# Substitutions in a nanobody designed against GroES

The binder covered a patch of β-strands and adjoining loops on the co-chaperonin GroES from a Chloroflexota bacterium. This surface ran from the N-terminal strand, across a hydrophobic stretch, to several acidic side chains. Every structure and outcome below was computed, with binding judged from predicted interfaces and never measured.

Target sequence: MATELKPLNDRIVIKPLQQEQVLSSGIVIPDSAKEKPQQGEVIAIGPGKRDDDGNRVPLDIEMGDRILYKKYTGQEIQIDNEDLIVLEEREVLAKLIV

Starting nanobody, 121 residues: EVQLVESGGGLVQPGGSLRLSCAASGSIGRILIGAWYRQAPGKGRELVAGITSGGNTYYADSVKGRFTISRDNAKNTLYLQMNSLRPEDTAVYYCAFKIAGSDGYSFVKYWGQGTLVTVSS

This is the structural model for those sequences.
């Protein structure tokens, strides 16, 4: 059985990374931070929001990108018992160049 | 059409090891996630392990420390090394790939046919 997921507008779907994988990226997150950022890998993207003229504004994010996002943001979903997160583009803090 | 073929299943004693392989036939796109699932008789299918395109791994709690997932990108092959096997690991094991769609936006998921693993004395 095949399942296909296509996010709408500026939404993206990510696989959240485990803490061990985040530490191996070389990015140091201070322990004193109240809300530690999270990392994920992008597995689907939307075509972009429509502007006032109805044209799509494509995302600067591509499938396979590693991204940094704020903890406790986005919508958790489960597909085939696999935990994923749906974010809006504005909830992505950075792309990581690895 | 992409076809996934599992191999390496069989009968093994408790405490033993098996290595499962899953190879994709044909030309495939980028594998965004490769994962192993299992289904015991009368049970729902559960995620066992997964690995992302960036090499990040994740495991079900019941297998963490005993199973190791890996992938060989050159061969489009996914592996599951299962050590310290227990009778409760008995199940049909399925591989699944989430493959990037050619549109650059979506993914398509493909399933293998399953390979039986029996852990019994």
């Amino acid at each position: 059985m095949a399942t296909e997921l296509k996010p709408l507008n500026d939404r993206i779907v990510i696989k959240p990374l485990q803490q061990e994988q985040v530490l191996s990226s070389g990015i140091v997150i201070p322990d004193s931070a109240k809300e530690k950022p999270q990392q994920g890998e992008v597995i689907a993207i939307g075509p972009g929001k429509r502007d006032d003229d109805g044209n799509r504004v494509p995302l600067d994010i591509e499938m396979g990108d590693r991204i940094l996002y704020k903890k406790y943001t986005g919508q958790e979903i489960q597909i085939d018992n696999e935990d994923l997160i749906v974010l809006e583009e504005r909830e992505v803090l950075a792309k990581l160049i690895v | 059409e992409v076809q996934l073929v599992e191999s390496g299943g069989g009968l093994v004693q408790p405490g033993g090891s098996l290595r499962l392989s899953c190879a994709a036939s044909g030309s495939i796109g980028r594998i965004l996630i490769g994962a192993w699932y299992r289904q015991a008789p009368g049970k729902g299918r559960e995620l066992v392990a997964g690995i992302t395109s960036g090499g990040n791994t994740y495991y079900a709690d019941s297998v963490k420390g005993r199973f190791t997932i890996s992938r060989d990108n050159a061969k489009n092959t996914l592996y599951l090394q299962m050590n310290s096997l227990r009778p409760e690991d008995t199940a049909v094991y399925y591989c699944a790939f989430k493959i990037a769609g050619s549109d650059g936006y979506s993914f398509v998921k493909y399933w293998g046919q399953g390979t039986l693993v029996t852990v019994s004395s």

Numbering ran sequentially along each chain, without an antibody scheme. At the start, the binder's CDR1 rested on target K15, I43 and M63, and CDR2 gathered around target E41 and E82. CDR3 followed the target's N-terminal strand and reached I45, while framework residues met target D80 to E82. All substitutions were in the binder, and each variant was built on and compared with the current lead, initially the starting design.

## Y to H at position 105 and F to M at position 107

In the model, these CDR3 substitutions appeared to leave the binder better at binding GroES. Y105 had packed against target I45, G46 and P47. H105 kept the backbone hydrogen bond and packing with I45, and its imidazole hydrogen-bonded to the G46 backbone. M107 retained the phenylalanine's packing on target L5 and I43, lost A44 and gained a backbone hydrogen bond with L5. Either new bond may have helped, and the variant became the current lead.

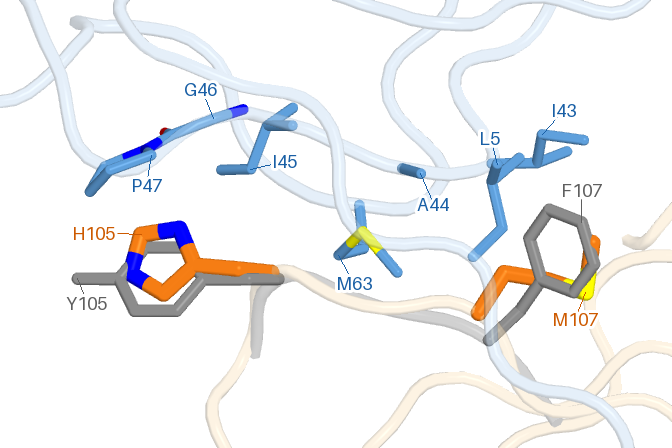
Y to H at position 105 and F to M at position 107 near target L5 and I43 to P47, with old side chains gray, new ones orange and target residues blue. In every panel, a dashed line is a polar contact in that particular model; only those that persist from model to model count as bonds in the text.

## T to I at position 52 and Y to H at position 58

With this CDR2 pair, predicted affinity fell far below that of the current lead. I52 packed against target L17 and E41 but lacked the hydroxyl through which threonine had bonded to E41. H58 preserved the hydrogen bond to target E82 and the packing on K15, but no longer packed on E82. Weaker support for both glutamates plausibly outweighed new hydrogen bonds elsewhere, including one from binder N56 to target R66.

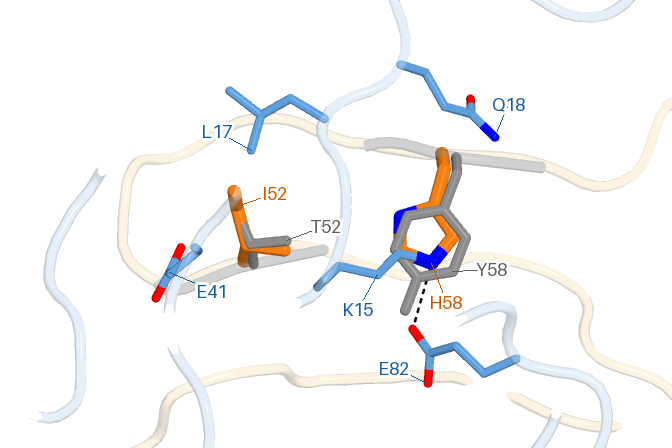
T to I at position 52 and Y to H at position 58, with target K15, L17, E41 and E82.

## G to W at position 101 and G to M at position 104

These substitutions left the predicted hold on the target much looser, and the complex could not be modelled reliably. Both CDR3 glycines had only grazed target M63, with G104 also near I45. Large side chains may have crowded the loop or disfavored its shape.

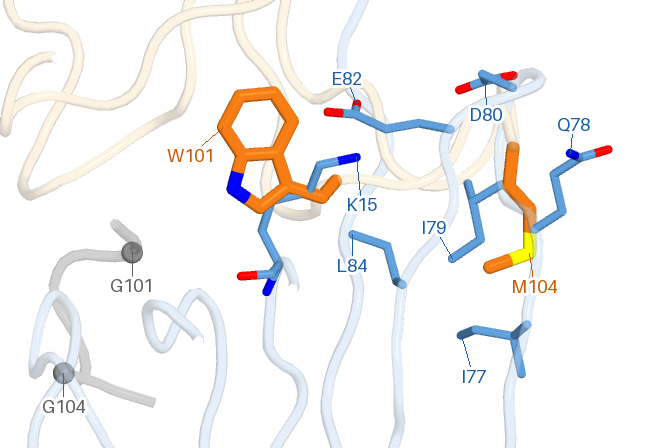
G to W at position 101 and G to M at position 104, overlaid on the lead's pose near target K15 and I77 to E82.

## I to N at position 33 and S to A at position 106

N33 with A106 made a far worse binder by prediction, with no dependable placement on GroES. In CDR1, I33 had packed against target K15 and I43, a setting probably less suited to a polar amide. In CDR3, alanine removed the hydroxyl that S106 had offered target E4.

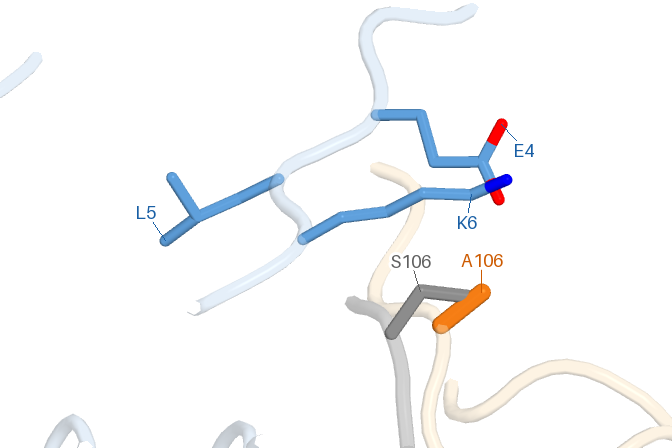
S to A at position 106, overlaid on the lead's pose beside target E4, L5 and K6.

## L to P at position 32 and N to R at position 56

Modelled engagement of the target by this variant waned sharply, and its orientation was uncertain. L32 had covered hydrophobic target I43 and M63, while N56 had hydrogen-bonded to target E41 and packed on L17 and Q21. Proline might have distorted CDR1, or arginine might have been too long for the CDR2 site.

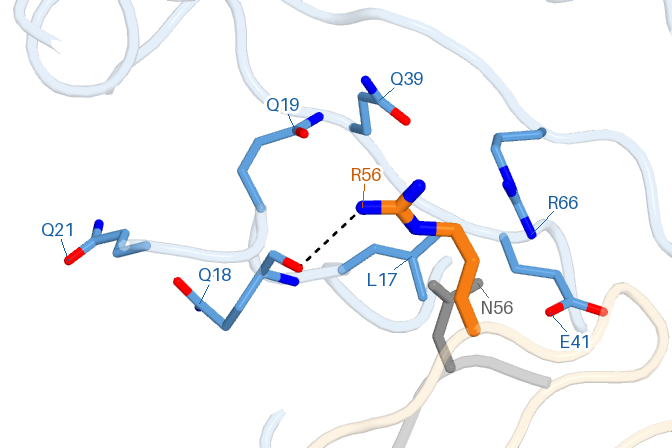
N to R at position 56, with target L17, Q21, E41 and R66.

## Y to R at position 58 and G to N at position 104

The binder with R58 and N104 was expected to bind much less avidly than the current lead, and no convincing complex emerged. Arginine could in principle have paired with target E82, but it replaced a ring packed against both E82 and the positively charged K15. The second substitution again removed a flexible CDR3 glycine.

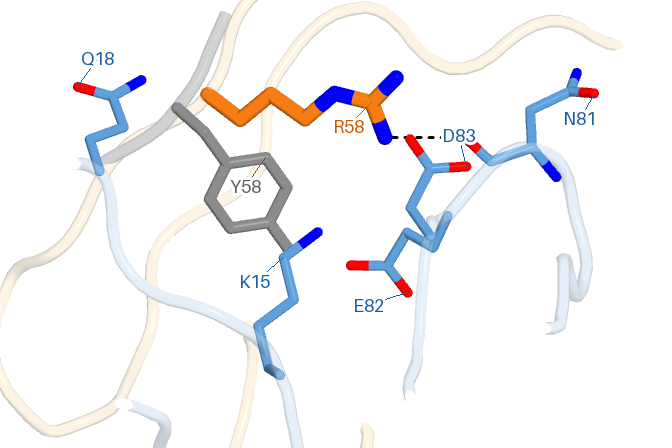
Y to R at position 58, with target K15, Q18 and E82.

## A to V at position 100 and S to Y at position 106

In the model, this CDR3 pair appeared to leave the binder far worse at binding, with its position unresolved. A100 had packed on target M63. S106 had lain against target E4 and K6, where a tyrosine ring may have been too bulky to reproduce serine's hydrogen bond to E4.

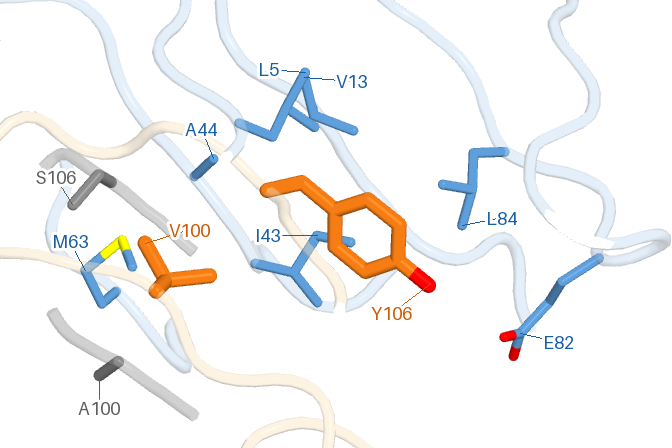
A to V at position 100 and S to Y at position 106, overlaid on the lead's pose near target L5, I43 and M63.

## I to L at position 33 and S to V at position 106

For the variant carrying L33 and V106, computed affinity dropped steeply and the binding geometry was unreliable. Leucine kept the hydrophobic character that I33 had presented to target K15 and I43, though with different branching. Valine could not replace serine's hydrogen bond to target E4, so either shape or polarity could have mattered.

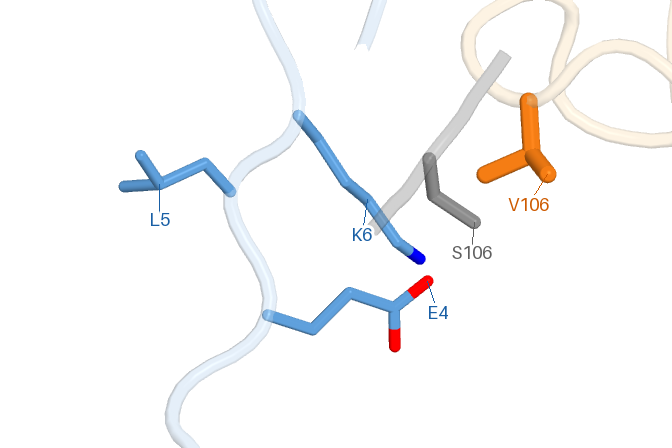
S to V at position 106, with target E4, L5 and K6.

## T to K at position 52 and V to R at position 108

The two substitutions greatly loosened the predicted hold, leaving no trustworthy arrangement of the chains. T52 had hydrogen-bonded to target E41, and V108 in CDR3 had packed on target E4. Both replacements offered positive charge to a glutamate, but their long side chains may not have fitted where compact ones had sat.

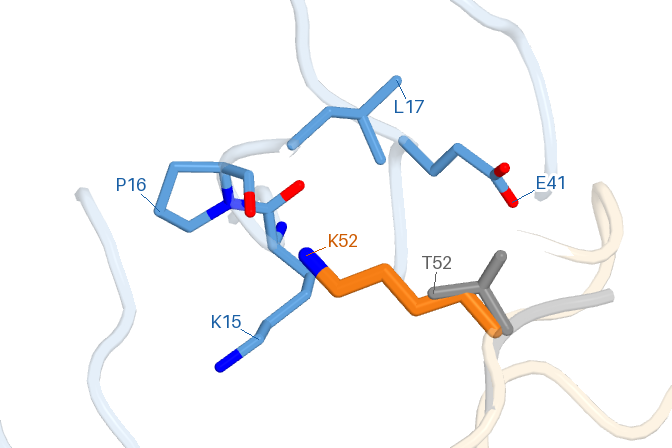
T to K at position 52, overlaid on the lead's pose near target K15, L17 and E41.

## H to Y at position 105 and K to Q at position 109

Y105 with Q109 gave a worse predicted binder than the current lead. Tyrosine recovered its packing on target G46 and P47 but lacked histidine's hydrogen bond to the G46 backbone. Q109, also in CDR3, kept the backbone bond with target T3 and turned lysine's salt bridge with target D80 into a hydrogen bond. Their separate effects could not be told apart.

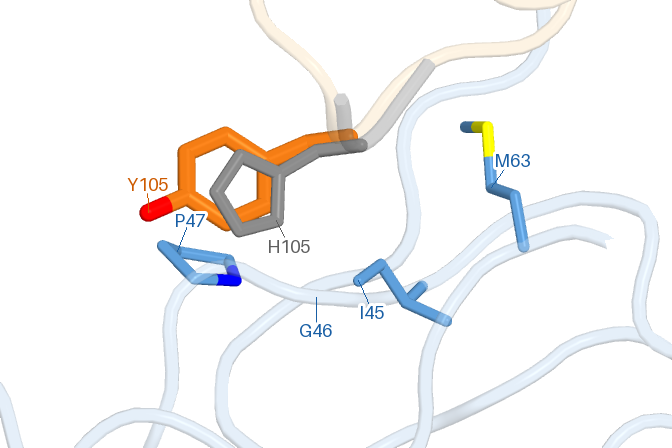
H to Y at position 105, with target I45, G46 and P47.

## H to R at position 105 and M to F at position 107

Predicted engagement by this variant stayed about the same, and the current lead was retained. R105 kept the backbone bond and packing with target I45, exchanging the G46 hydrogen bond for packing on P47. F107 regained target A44 while keeping the backbone bond with L5, which therefore did not require methionine. The variant differed from the starting design only at position 105, suggesting that arginine suited this site better than tyrosine.

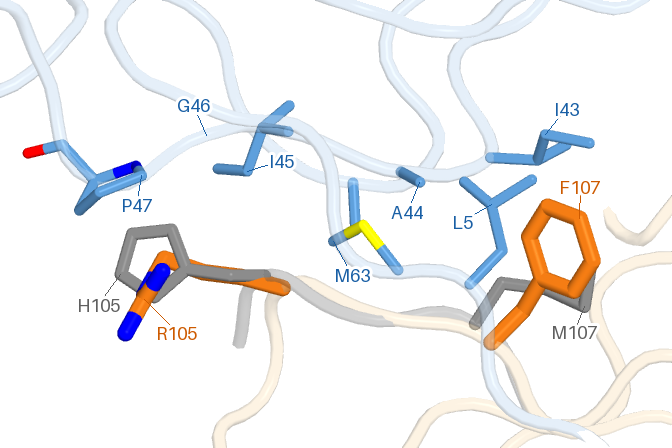
H to R at position 105 and M to F at position 107, with target L5 and I43 to P47.

## A to I at position 100 and G to R at position 104

The binder with I100 and R104 was expected to bind less avidly than the current lead. I100 packed on target M63 as alanine had, and R104, like glycine, only brushed target I45 and M63. Meanwhile binder R30 lost its hydrogen bond to the M63 backbone, so the added bulk may have disturbed neighboring CDR1.

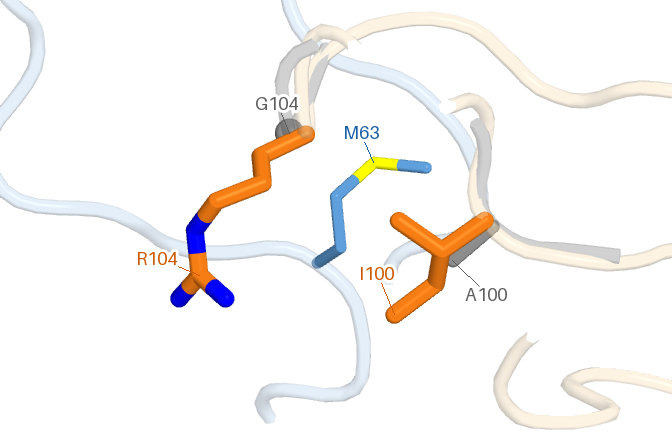
A to I at position 100 and G to R at position 104, with target M63.

## T to I at position 52 and G to Q at position 101

In the model, these substitutions appeared to leave the binder much worse at binding, without a credible docked structure. Isoleucine again removed the hydroxyl that met target E41. Glutamine replaced a glycine that had scarcely reached target M63, and any cost there may have come through loop shape.

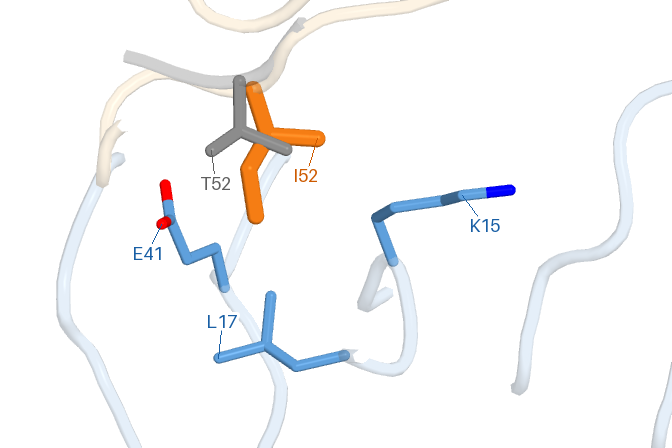
T to I at position 52, overlaid on the lead's pose near target K15, L17 and E41.

## M to T at position 107 and Y to V at position 110

With T107 and V110, predicted affinity decreased greatly and the binder's placement was doubtful. M107 had packed against target L5 and I43, and Y110 against target A2. The shorter, β-branched replacements probably covered less of these nonpolar surfaces.

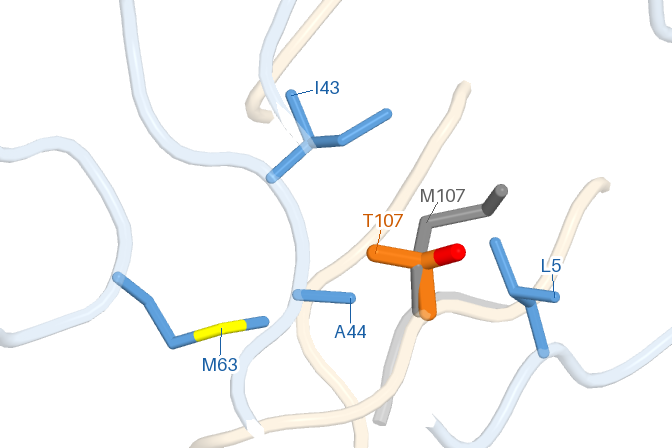
M to T at position 107, overlaid on the lead's pose near target L5, I43 and A44.

## L to D at position 32 and S to N at position 106

This pair left the modelled hold far looser, and the interface could not be defined with confidence. Aspartate brought a charge to the position that had covered target I43 and M63. Asparagine could still donate a hydrogen bond, but may have been too large for serine's place beside target E4 and K6.

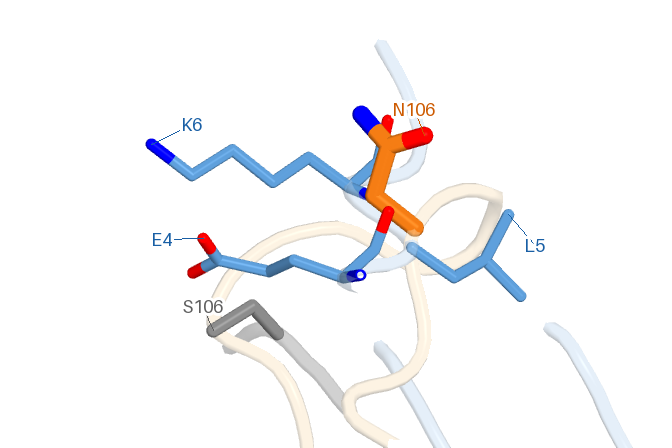
S to N at position 106, overlaid on the lead's pose beside target E4, L5 and K6.

## H to R at position 105 and K to S at position 109

R105 with S109 made a better predicted binder, which became the current lead. Arginine again held target I45 and packed on P47, giving up the G46 hydrogen bond. S109 kept the backbone bond with target T3 and hydrogen-bonded to target D80 in place of lysine's salt bridge. Binder K98 shifted its own salt bridge from target E82 to D80 while packing on E82. That compensation, not seen with Q109, may have contributed, although neither substitution was tested alone on this background.

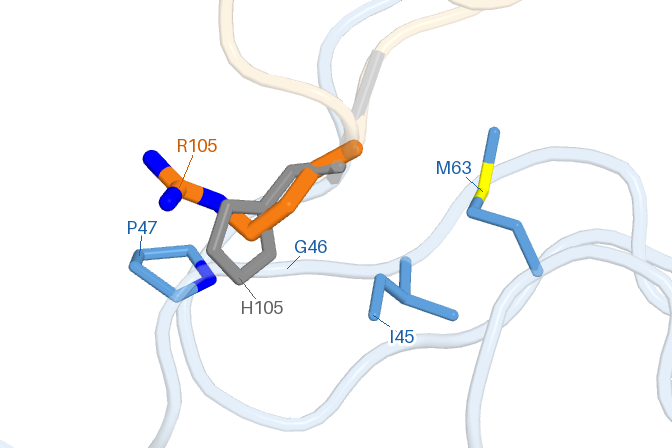
H to R at position 105, with target I45, G46 and P47.

## I to P at position 33 and Y to L at position 58

Computed engagement by this variant waned drastically, and no reliable binding mode was found. Proline constrained CDR1 where I33 had packed on target K15 and I43. Leucine lacked both the ring that had rested on target K15 and E82 and the hydroxyl that had bonded to E82.

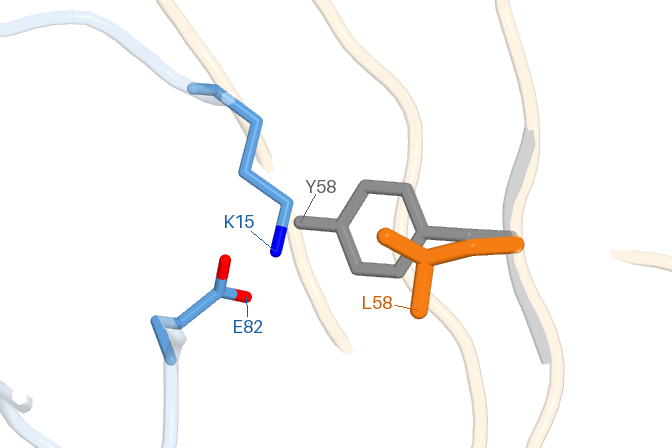
Y to L at position 58, overlaid on the lead's pose near target K15 and E82.

## A to V at position 100 and R to I at position 105

The binder with V100 and I105 was predicted to bind less avidly than the current lead. V100 packed on target M63, which alanine had only skimmed in this lead, and I105 kept arginine's contacts with target I45 and P47. However, binder L32 lost its packing on M63, and binder S106 its packing on target E4. The local gain may have come at their expense.

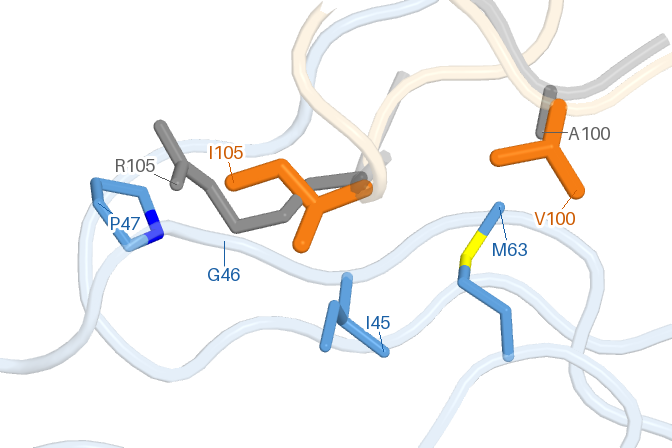
A to V at position 100 and R to I at position 105, with target I45, P47 and M63.

## S to V at position 53 and Y to A at position 58

In the model, this CDR2 pair appeared to leave the binder worse at binding. V53 lost serine's hydrogen bond to target E41 and made only glancing contact with E41 and G64. A58 packed on target Q18 but relinquished K15 and E82. Framework Y37 gained a hydrogen bond to target E82, apparently too little to compensate, and binder L32 lost its packing on target M63.

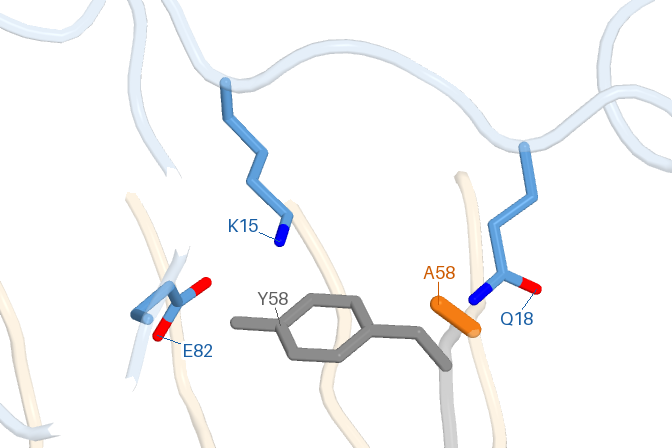
Y to A at position 58, with target K15, Q18 and E82.

## The final design and what GroES favored

The best design carried Y to R at position 105, F to M at position 107 and K to S at position 109. It had a confidently modelled interface and was predicted to bind better than the starting nanobody.

Final sequence: EVQLVESGGGLVQPGGSLRLSCAASGSIGRILIGAWYRQAPGKGRELVAGITSGGNTYYADSVKGRFTISRDNAKNTLYLQMNSLRPEDTAVYYCAFKIAGSDGRSMVSYWGQGTLVTVSS

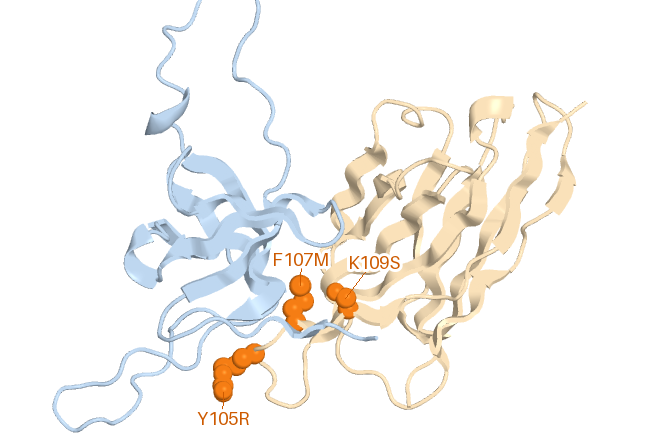
The whole final complex, with the target pale blue, the binder pale orange and side chains that differ from the start as orange spheres.

Because substitutions came in pairs, preferences at single positions remained inferences. The predictions favored a CDR3 anchored by backbone hydrogen bonds from binder positions 105, 107 and 109 to target I45, L5 and T3. These accommodated some side-chain variety: arginine or histidine at 105, methionine or phenylalanine over target L5 and I43 at 107, and serine at 109 with binder K98 pairing with target D80.

Elsewhere, the models favored compact hydrogen-bond donors at the target's glutamates, with binder T52, S53 and N56 at E41 and binder S106 at E4. They also favored binder Y58 across target K15 and E82, and hydrophobic binder L32 and I33 over target I43, reaching M63 and K15 respectively. Every variant that altered one of these positions was predicted to bind less well. The predictions also argued against enlarging binder A100, G101 or G104, placing proline at 32 or 33, and swapping short polar side chains for long basic ones simply because the target was acidic nearby.